Side-chain changes in a minibinder against a SnoaL-like domain-containing protein

The target is a SnoaL-like domain-containing protein with this sequence: MPATMDATALKALLQHTYFDNVDGARAEDAVKAFTPDVHWQHTQVWAHDGHDARHTDSLHGQDALHDFLAERVKQMQVIRITHHVDEVVTDGDRGAFRARVVGPDGSSKGFVGWVELRDGLLQRYIVMPEHPGA

The starting design is a minibinder of 72 residues: SDSFFLSFARSMVYMRKNYKFSFSASQIKFLLKKMKDEEDKEEFIEIIIKGLEEDDDDDDDDDEDILAVLGQ

Folding the sequences together gives this model.
């Protein structure tokens, strides 16, 4: 059953329900942005030493995502990064977004995402690094 | 502006070429539908087509569907 969401509502779901809770190390709240059967895929935004292959995590289900995020947010509290959604577009039960991860020194790296919605929540979530073009 | 969509296209092509990533004709159709500037649409199409042509490991049958969405 498709869920329809306008761009403002999807931006709030991504920024406030998900990323703000990830950034605040509240994994149990962050997973509330997703359906119980979510398909969650994340390719890391940065490459180590410029030569490392980027790591991709692929998870299925809210419980798996919670356990992954709970471990990851502990590590992120030391790094002090934040996530910022810049643009969102939607059409029915699908959307795309552009975002940045920002470090404590103000440096940032961009990423883009594809989402599919069900019942007003994220059922499919795929993010990849924004390629700078050169 | 349409810069978001051009950046999205570059990211998808990069990920497909360098990692085990796939994108679908439906995703391409969605992105094109949201674009407003015809010159940017033409650039988007060129980015995707060039990315498909540069991929030496061409074992994804979705390429024909993607080309159809691009009007090829």
């Amino acid at each position: 059953m498709p869920a329809t969401m306008d761009a403002t509502a999807l931006k709030a779901l991504l920024q406030h329900t998900y990323f703000d809770n990830v950034d605040g190390a509240r994994a149990e709240d962050a997973v509330k942005a997703f359906t119980p059967d979510v398909h969650w895929q994340h390719t890391q935004v940065w490459a180590h030493d410029g030569h490392d292959a980027r790591h991709t995590d692929s998870l299925h289900g809210q419980d798996a995502l919670h356990d992954f995020l709970a471990e990851r947010v502990k590590q992120m509290q030391v790094i002090r990064i934040t996530h910022h959604v810049d643009e969102v577009v939607t059409d029915g039960d699908r959307g795309a977004f552009r975002a940045r991860v920002v470090g404590p020194d103000g440096s940032s790296k961009g990423f883009v995402g594809w989402v599919e919605l069900r019942d007003g929540l994220l059922q499919r979530y795929i993010v990849m690094p924004e390629h700078p073009g050169a | 502006s349409d810069s978001f969509f051009l950046s999205f296209a570059r990211s998808m092509v990069y990920m497909r070429k360098n990692y085990k990533f796939s994108f679908s004709a439906s995703q391409i159709k969605f992105l094109l539908k949201k674009m407003k500037d015809e010159e940017d649409k033409e650039e988007f199409i060129e980015i995707i087509i060039k990315g498909l042509e540069e991929d030496d490991d061409d074992d994804d049958d979705d390429d024909e569907d993607i080309l159809a969405v691009l009007g090829q």

The site lies mostly on the target's strands, where V89, A96, F97, V112, W114 and M128 offer nonpolar surface among the charged E87, D91, R94, R98 and E116. Target loops add R54, E130 and H131. The binder meets this site mainly through helices 1 and 2. All complexes here are computer models, and the outcomes drawn from them are predictions, not measurements. Each variant alters the parent sequence, meaning the best binder design up to that point.

1. Problem: How does the binder fare with F4M and S11H, both in helix 1? Solution: It comes out behind in the prediction, and neither change is kept. M4 retains most of the phenylalanine's neighbours but loses target A96. H11 keeps the hydrogen bond to the backbone of target P129 and reaches P132. Meanwhile, binder S7 loses its hydrogen bond to target E130, and binder F8 and F21 lose contact with target M128. The larger histidine may displace the helix, but either change could be responsible.

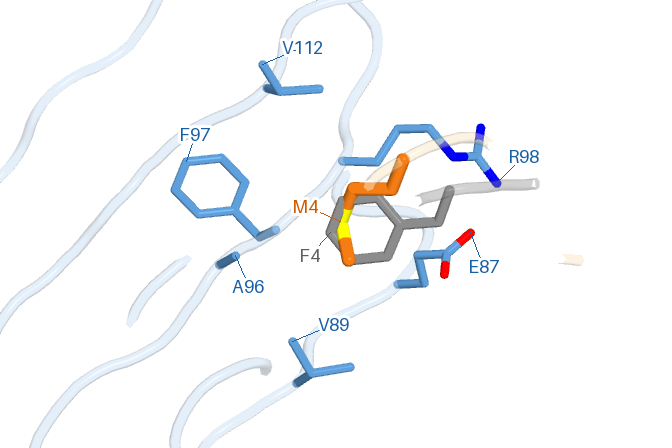
F4M, with the old side chain in gray, the new one in orange, and target residues including E87, A96 and F97 in blue. Only one of the repeated predictions is pictured each time, with dashes for its possible hydrogen bonds; the text counts only contacts that most of the models share.

2. Problem: What does F4L do on its own? Solution: Predicted affinity rises, and this variant becomes the parent sequence. Leucine rests against target E87, A96, F97 and R98, although both it and binder K34 lose contact with target V89. The backbone of binder D2 gains a hydrogen bond to target R98. A smaller side chain that is still hydrophobic may let this end of the helix settle more comfortably.

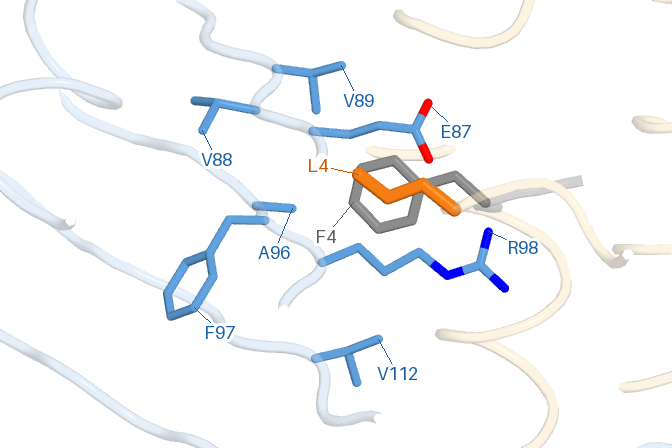
F4L among target E87, V89, A96, F97 and R98.

3. Problem: What happens when M15E puts a negative charge in helix 1? Solution: Predicted affinity stays about level, so M15 remains. Methionine lies against target T43 and M128. Glutamate gives up T43 but keeps M128, and forms a salt bridge with target R54 and a hydrogen bond to H131. These gains may only repay the lost contact and the cost of drawing a charge out of water.

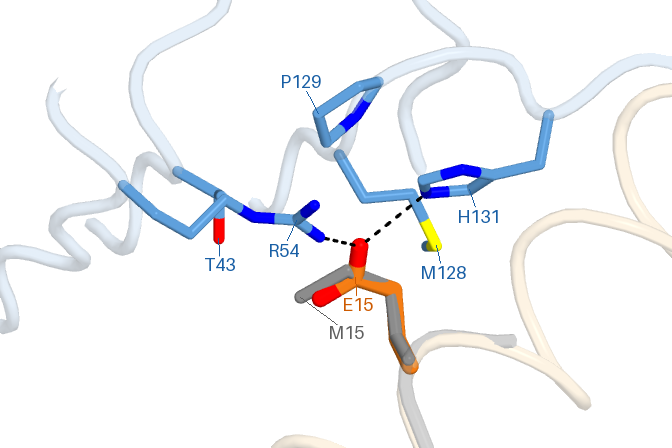
M15E beside target T43, R54, M128 and H131.

4. Problem: How does Y14V, which removes an aromatic ring from helix 1, affect the design? Solution: The variant ties in silico and is not kept. Valine touches target H131 just as tyrosine does, which suggests that the ring adds little here.

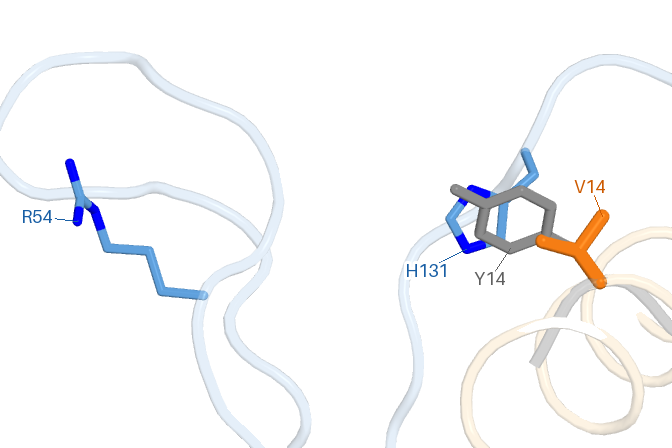
Y14V near target R54 and H131.

5. Problem: What follows from S11F, which adds an aromatic ring to helix 1? Solution: Predicted affinity falls sharply, and S11 stays. The serine sits against target M128 and hydrogen-bonds to the backbone of P129 and H131. With phenylalanine, the binder cannot be placed reliably, so its contacts are unknown. The ring cannot form serine's side-chain hydrogen bonds and probably lacks room, a reading consistent with the variant containing S11H.

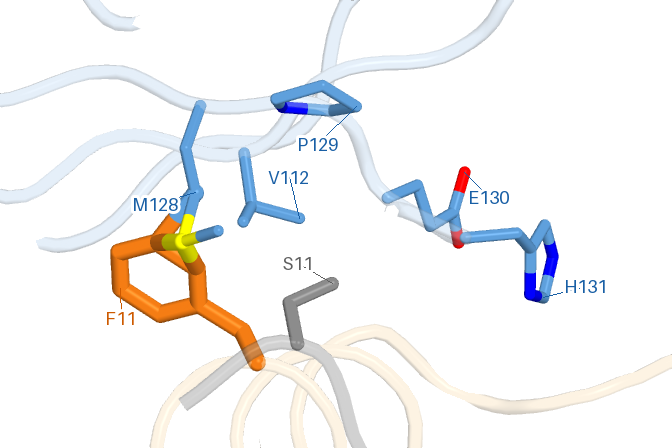
S11F with target M128, P129, E130 and H131.

6. Problem: How does L4H compare with the parent sequence? Solution: It comes out far behind in the prediction and is dropped. Leucine fits against target E87, A96, F97 and R98, whereas the histidine variant has no dependable modelled placement. A polar ring is plausibly a poor substitute for a hydrocarbon on this patch.

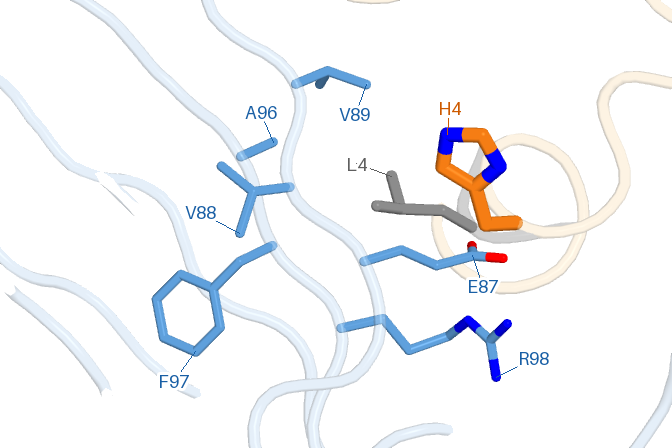
L4H among target E87, A96, F97 and R98.

7. Problem: What results when M15E is paired with F21E, in the loop after helix 1? Solution: The prediction is about even, and the parent sequence stands. E15 again bonds with target R54 and H131, while E21 gives up the phenylalanine's contacts with target I126 and M128. Among other shifts, binder S3 replaces D2 in bonding to target R98, and binder M12 leaves target M128. Gains and losses appear to cancel.

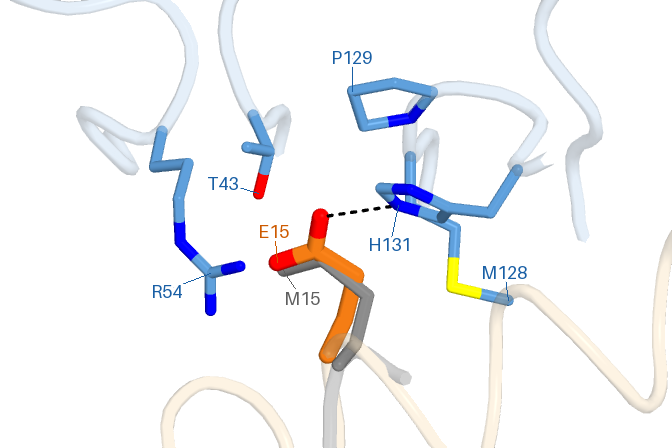
M15E with target R54, M128 and H131.

8. Problem: What is the effect of S7D together with R10S in helix 1? Solution: The variant is predicted to bind more weakly and is set aside. D7 gains a salt bridge with target R98, but loses serine's hydrogen bond to target E130 and puts a like charge beside it. S10 lacks the arginine's contact with target G133. Repulsion is a reasonable explanation, though the two changes are not tested separately.

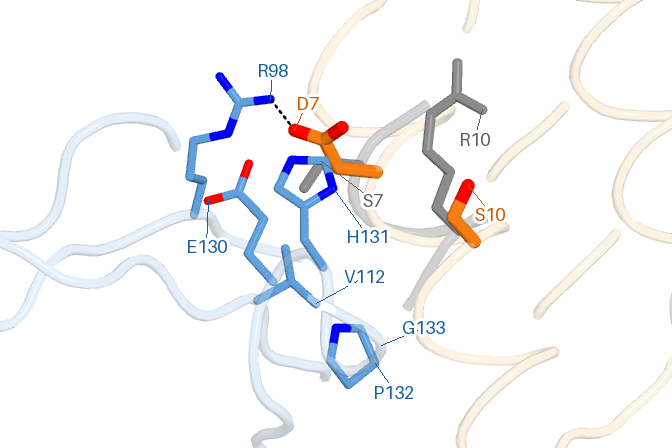
S7D and R10S near target R98, E130 and G133.

9. Problem: How does the design respond to I49K in helix 3? Solution: Predicted affinity is essentially unchanged, and I49 stays. Neither side chain makes lasting contact with the target, which probably explains why so different a chemistry matters so little.

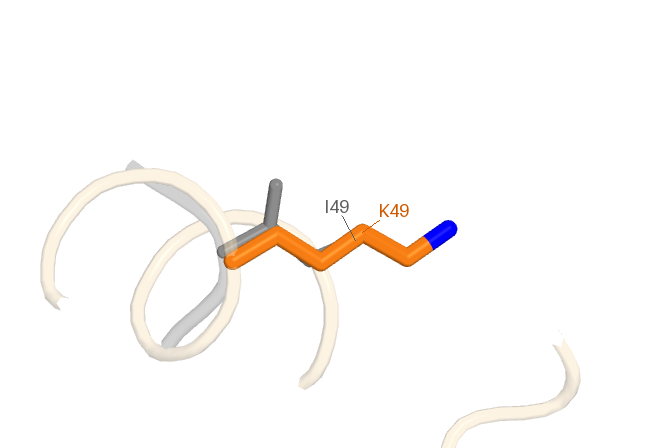
I49K, with no target residue close enough to be drawn.

10. Problem: What does L4N, which places an amide in helix 1, do? Solution: The variant is predicted to bind far more weakly, so leucine remains. Asparagine hydrogen-bonds to target E87 and R98 but loses A96 and F97. Binder F8 also loses target W114, and binder D2 its bond to target R98. The new hydrogen bonds apparently cannot replace nonpolar contact, in keeping with L4H.

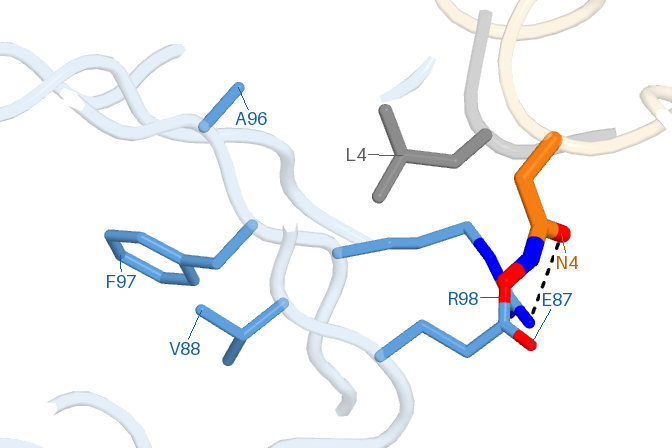
L4N among target E87, A96, F97 and R98.

11. Problem: What happens when K34A shortens a side chain in helix 2? Solution: The variant draws level in the prediction and is not adopted. Lysine's hydrogen bond to the backbone of target T90 disappears, and alanine makes no lasting contact in its place. That bond seems to contribute little.

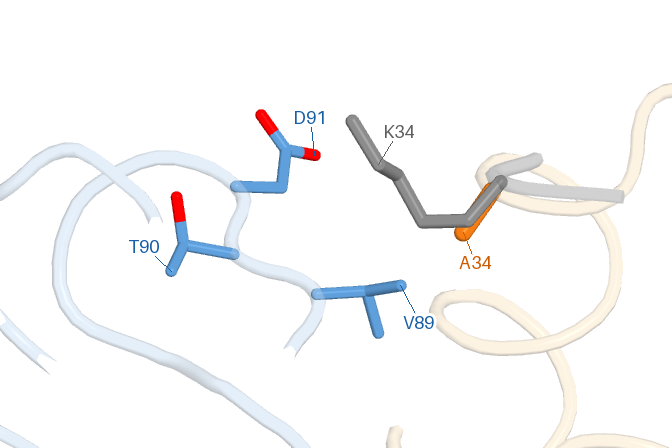
K34A beside target V89, T90 and D91.

12. Problem: How does K34D fare at the same position? Solution: It underperforms in silico, and K34 stays. Aspartate loses the bond to target T90 and brings a negative charge close to target D91. Since alanine loses the same bond without penalty, repulsion is the likelier cause.

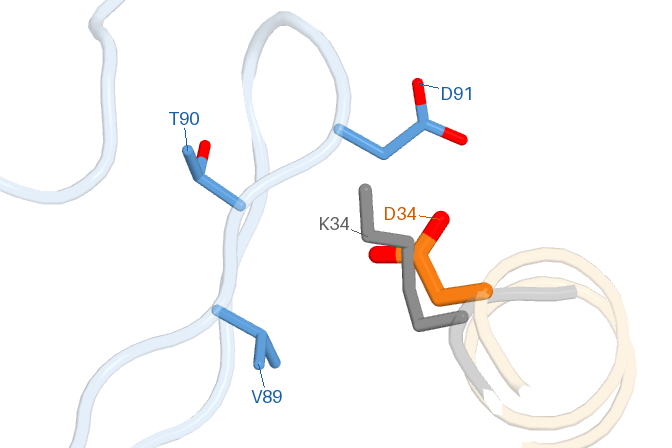
K34D beside target V89, T90 and D91.

13. Problem: What comes of S26E in helix 2? Solution: The variant is predicted to bind more tightly and becomes the parent sequence, carrying F4L with it. Serine's hydrogen bond to target R94 gives way to a salt bridge. Glutamate also lies near the negative target E116, but attraction to the arginine appears to outweigh that repulsion.

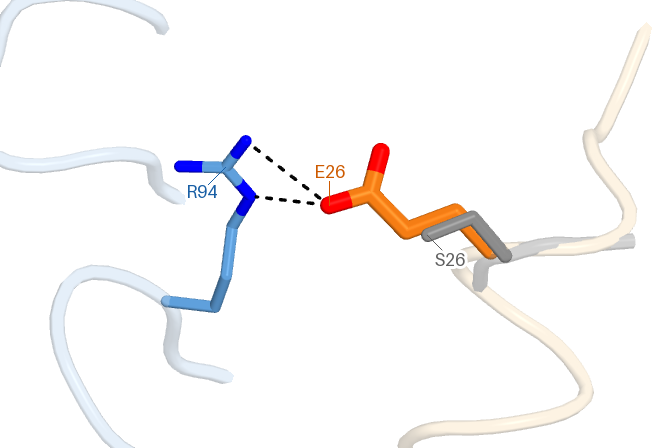
S26E next to target R94.

14. Problem: How do F21E in the loop and I28V in helix 2 perform together? Solution: They come out ahead in the prediction, and both join the parent sequence. E21 leaves the phenylalanine's partners, target I126 and M128, and only grazes Q41 and T56. Binder position 28 has no lasting target contact before or after. Binder E26 gains contact with target W114, while binder F8 loses target M128. These contacts do not clearly explain the gain, and neither change can be credited alone.

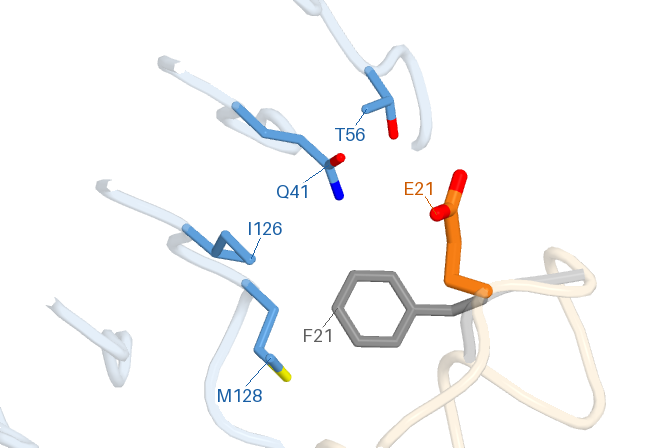
F21E with target Q41, T56, I126 and M128.

15. Problem: What do A25P and Q27L, both in helix 2, do to the new parent sequence? Solution: Predicted affinity falls, and both are discarded. Binder position 25 stays clear of the target, and L27 touches target W114 as glutamine does. Binder M15 loses target P129, although binder E26 gains a salt bridge with target R124. Proline could alter the local backbone, but the contacts single out no cause.

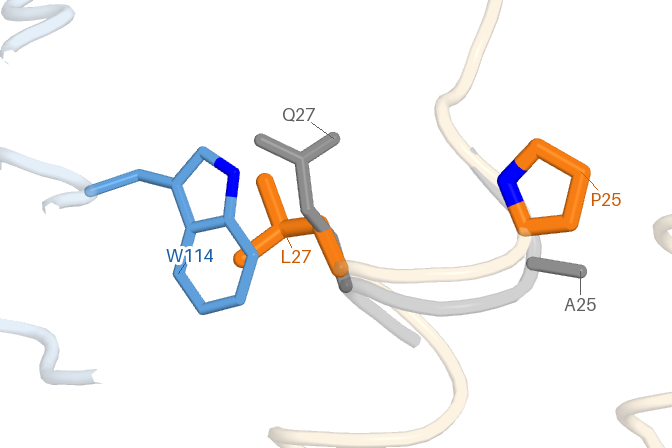
Q27L and A25P with target W114.

16. Problem: How does M15E fare now that the parent sequence includes E21, E26 and V28? Solution: It underperforms by a wide margin in silico, and M15 is retained. Glutamate again bonds with target R54 and H131, but lacks methionine's contacts with T43 and P129. Binder S11, M12 and Y19 also lose their links to target H131, M128 and R54, respectively. The change is neutral in variants 3 and 7, the latter also containing E21, so its cost seems to depend on the surrounding sequence. The more acidic binder may tolerate another charge poorly, though the contacts do not establish this.

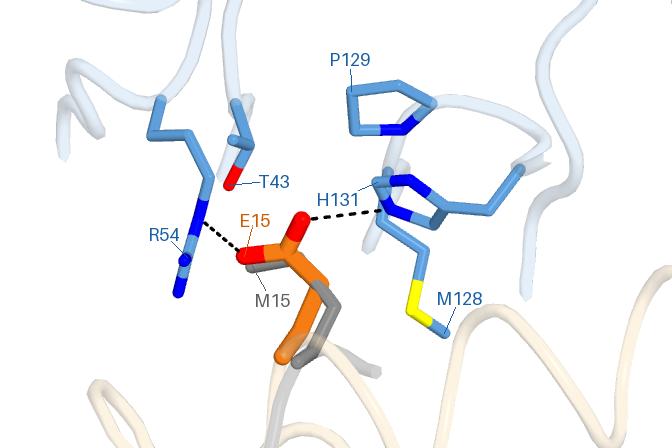
M15E among target T43, R54, M128, P129 and H131.

17. Problem: What is the effect of S24V, in the loop before helix 2? Solution: The variant is predicted to bind more weakly and is not kept. Neither residue holds a contact with the target, yet binder M12, M15 and Y19 lose target M128, P129 and R54, respectively, while binder L4 gains contacts. Branched valine may reshape the loop and so shift helix 1.

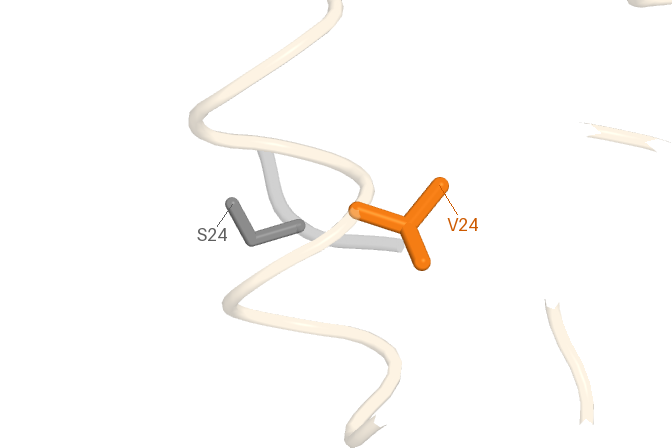
S24V, with no target residue near enough to be shown.

18. Problem: What happens when M15E and S24V are combined? Solution: The pair comes out behind in the prediction, leaving the parent sequence as it is. E15 forms its salt bridge with target R54 but loses T43 and P129, and V24 stays off the target. Binder S11, M12 and Y19 lose the same links as in variant 16. The setback is smaller than with M15E alone there, perhaps because binder L4 gains contacts with target E87, V89 and A96.

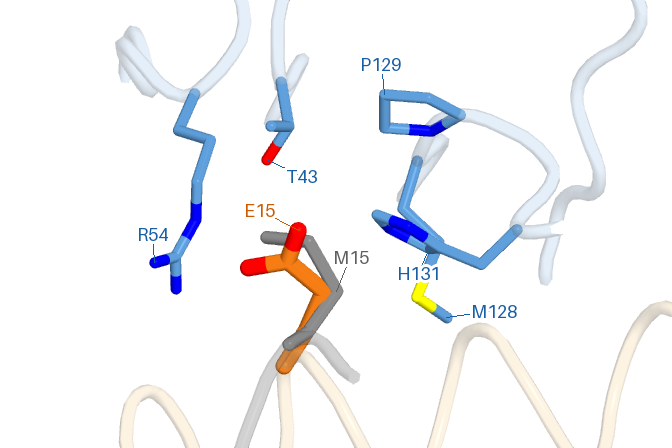
M15E near target T43, R54, M128 and P129.

19. Problem: How does Q27L perform by itself? Solution: Predicted affinity falls, so Q27 stays. Both side chains lie against target W114, and binder M15 loses target P129, as in variant 15. Proline is therefore not needed for a decline, though the contacts leave it unclear why glutamine suits this spot better.

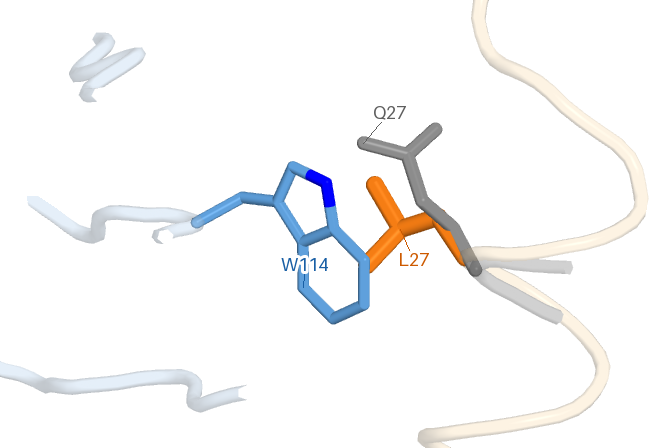
Q27L beside target W114.

The best design overall is variant 14, which carries F4L, F21E, S26E and I28V. It comes out far ahead of the starting design in the prediction, and its interface is modelled with confidence.

Its sequence is: SDSLFLSFARSMVYMRKNYKESFSAEQVKFLLKKMKDEEDKEEFIEIIIKGLEEDDDDDDDDDEDILAVLGQ

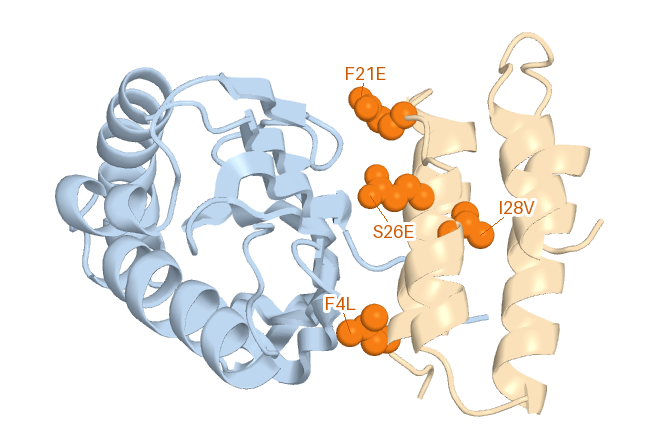
The whole final complex, with the target in pale blue, the binder in pale orange, and side chains that differ from the start as orange spheres.

The predictions favor a binder that covers the target's strands with hydrophobic side chains. Leucine is the best residue tried at binder position 4, against target E87, F97 and R98. In the final sequence, methionine is preferred to glutamate at position 15, against target T43, M128 and P129. Binder F8 and F30 both make broad contact around target A96 and W114, although no variant tests them.

Around these residues, the predictions favor a small hydrogen-bonding serine at binder position 11, glutamate at 26 opposite target R94, and glutamine over leucine at 27. Binder E21 and V28 are supported only as a pair, while positions 14, 34 and 49 tolerate valine, alanine and lysine, respectively. The predictions argue against polar residues at binder position 4, bulk at 11, valine at 24, and a negative charge beside target D91 or, less certainly, target E130. A new salt bridge or hydrogen bond is best judged together with the nonpolar contact it displaces.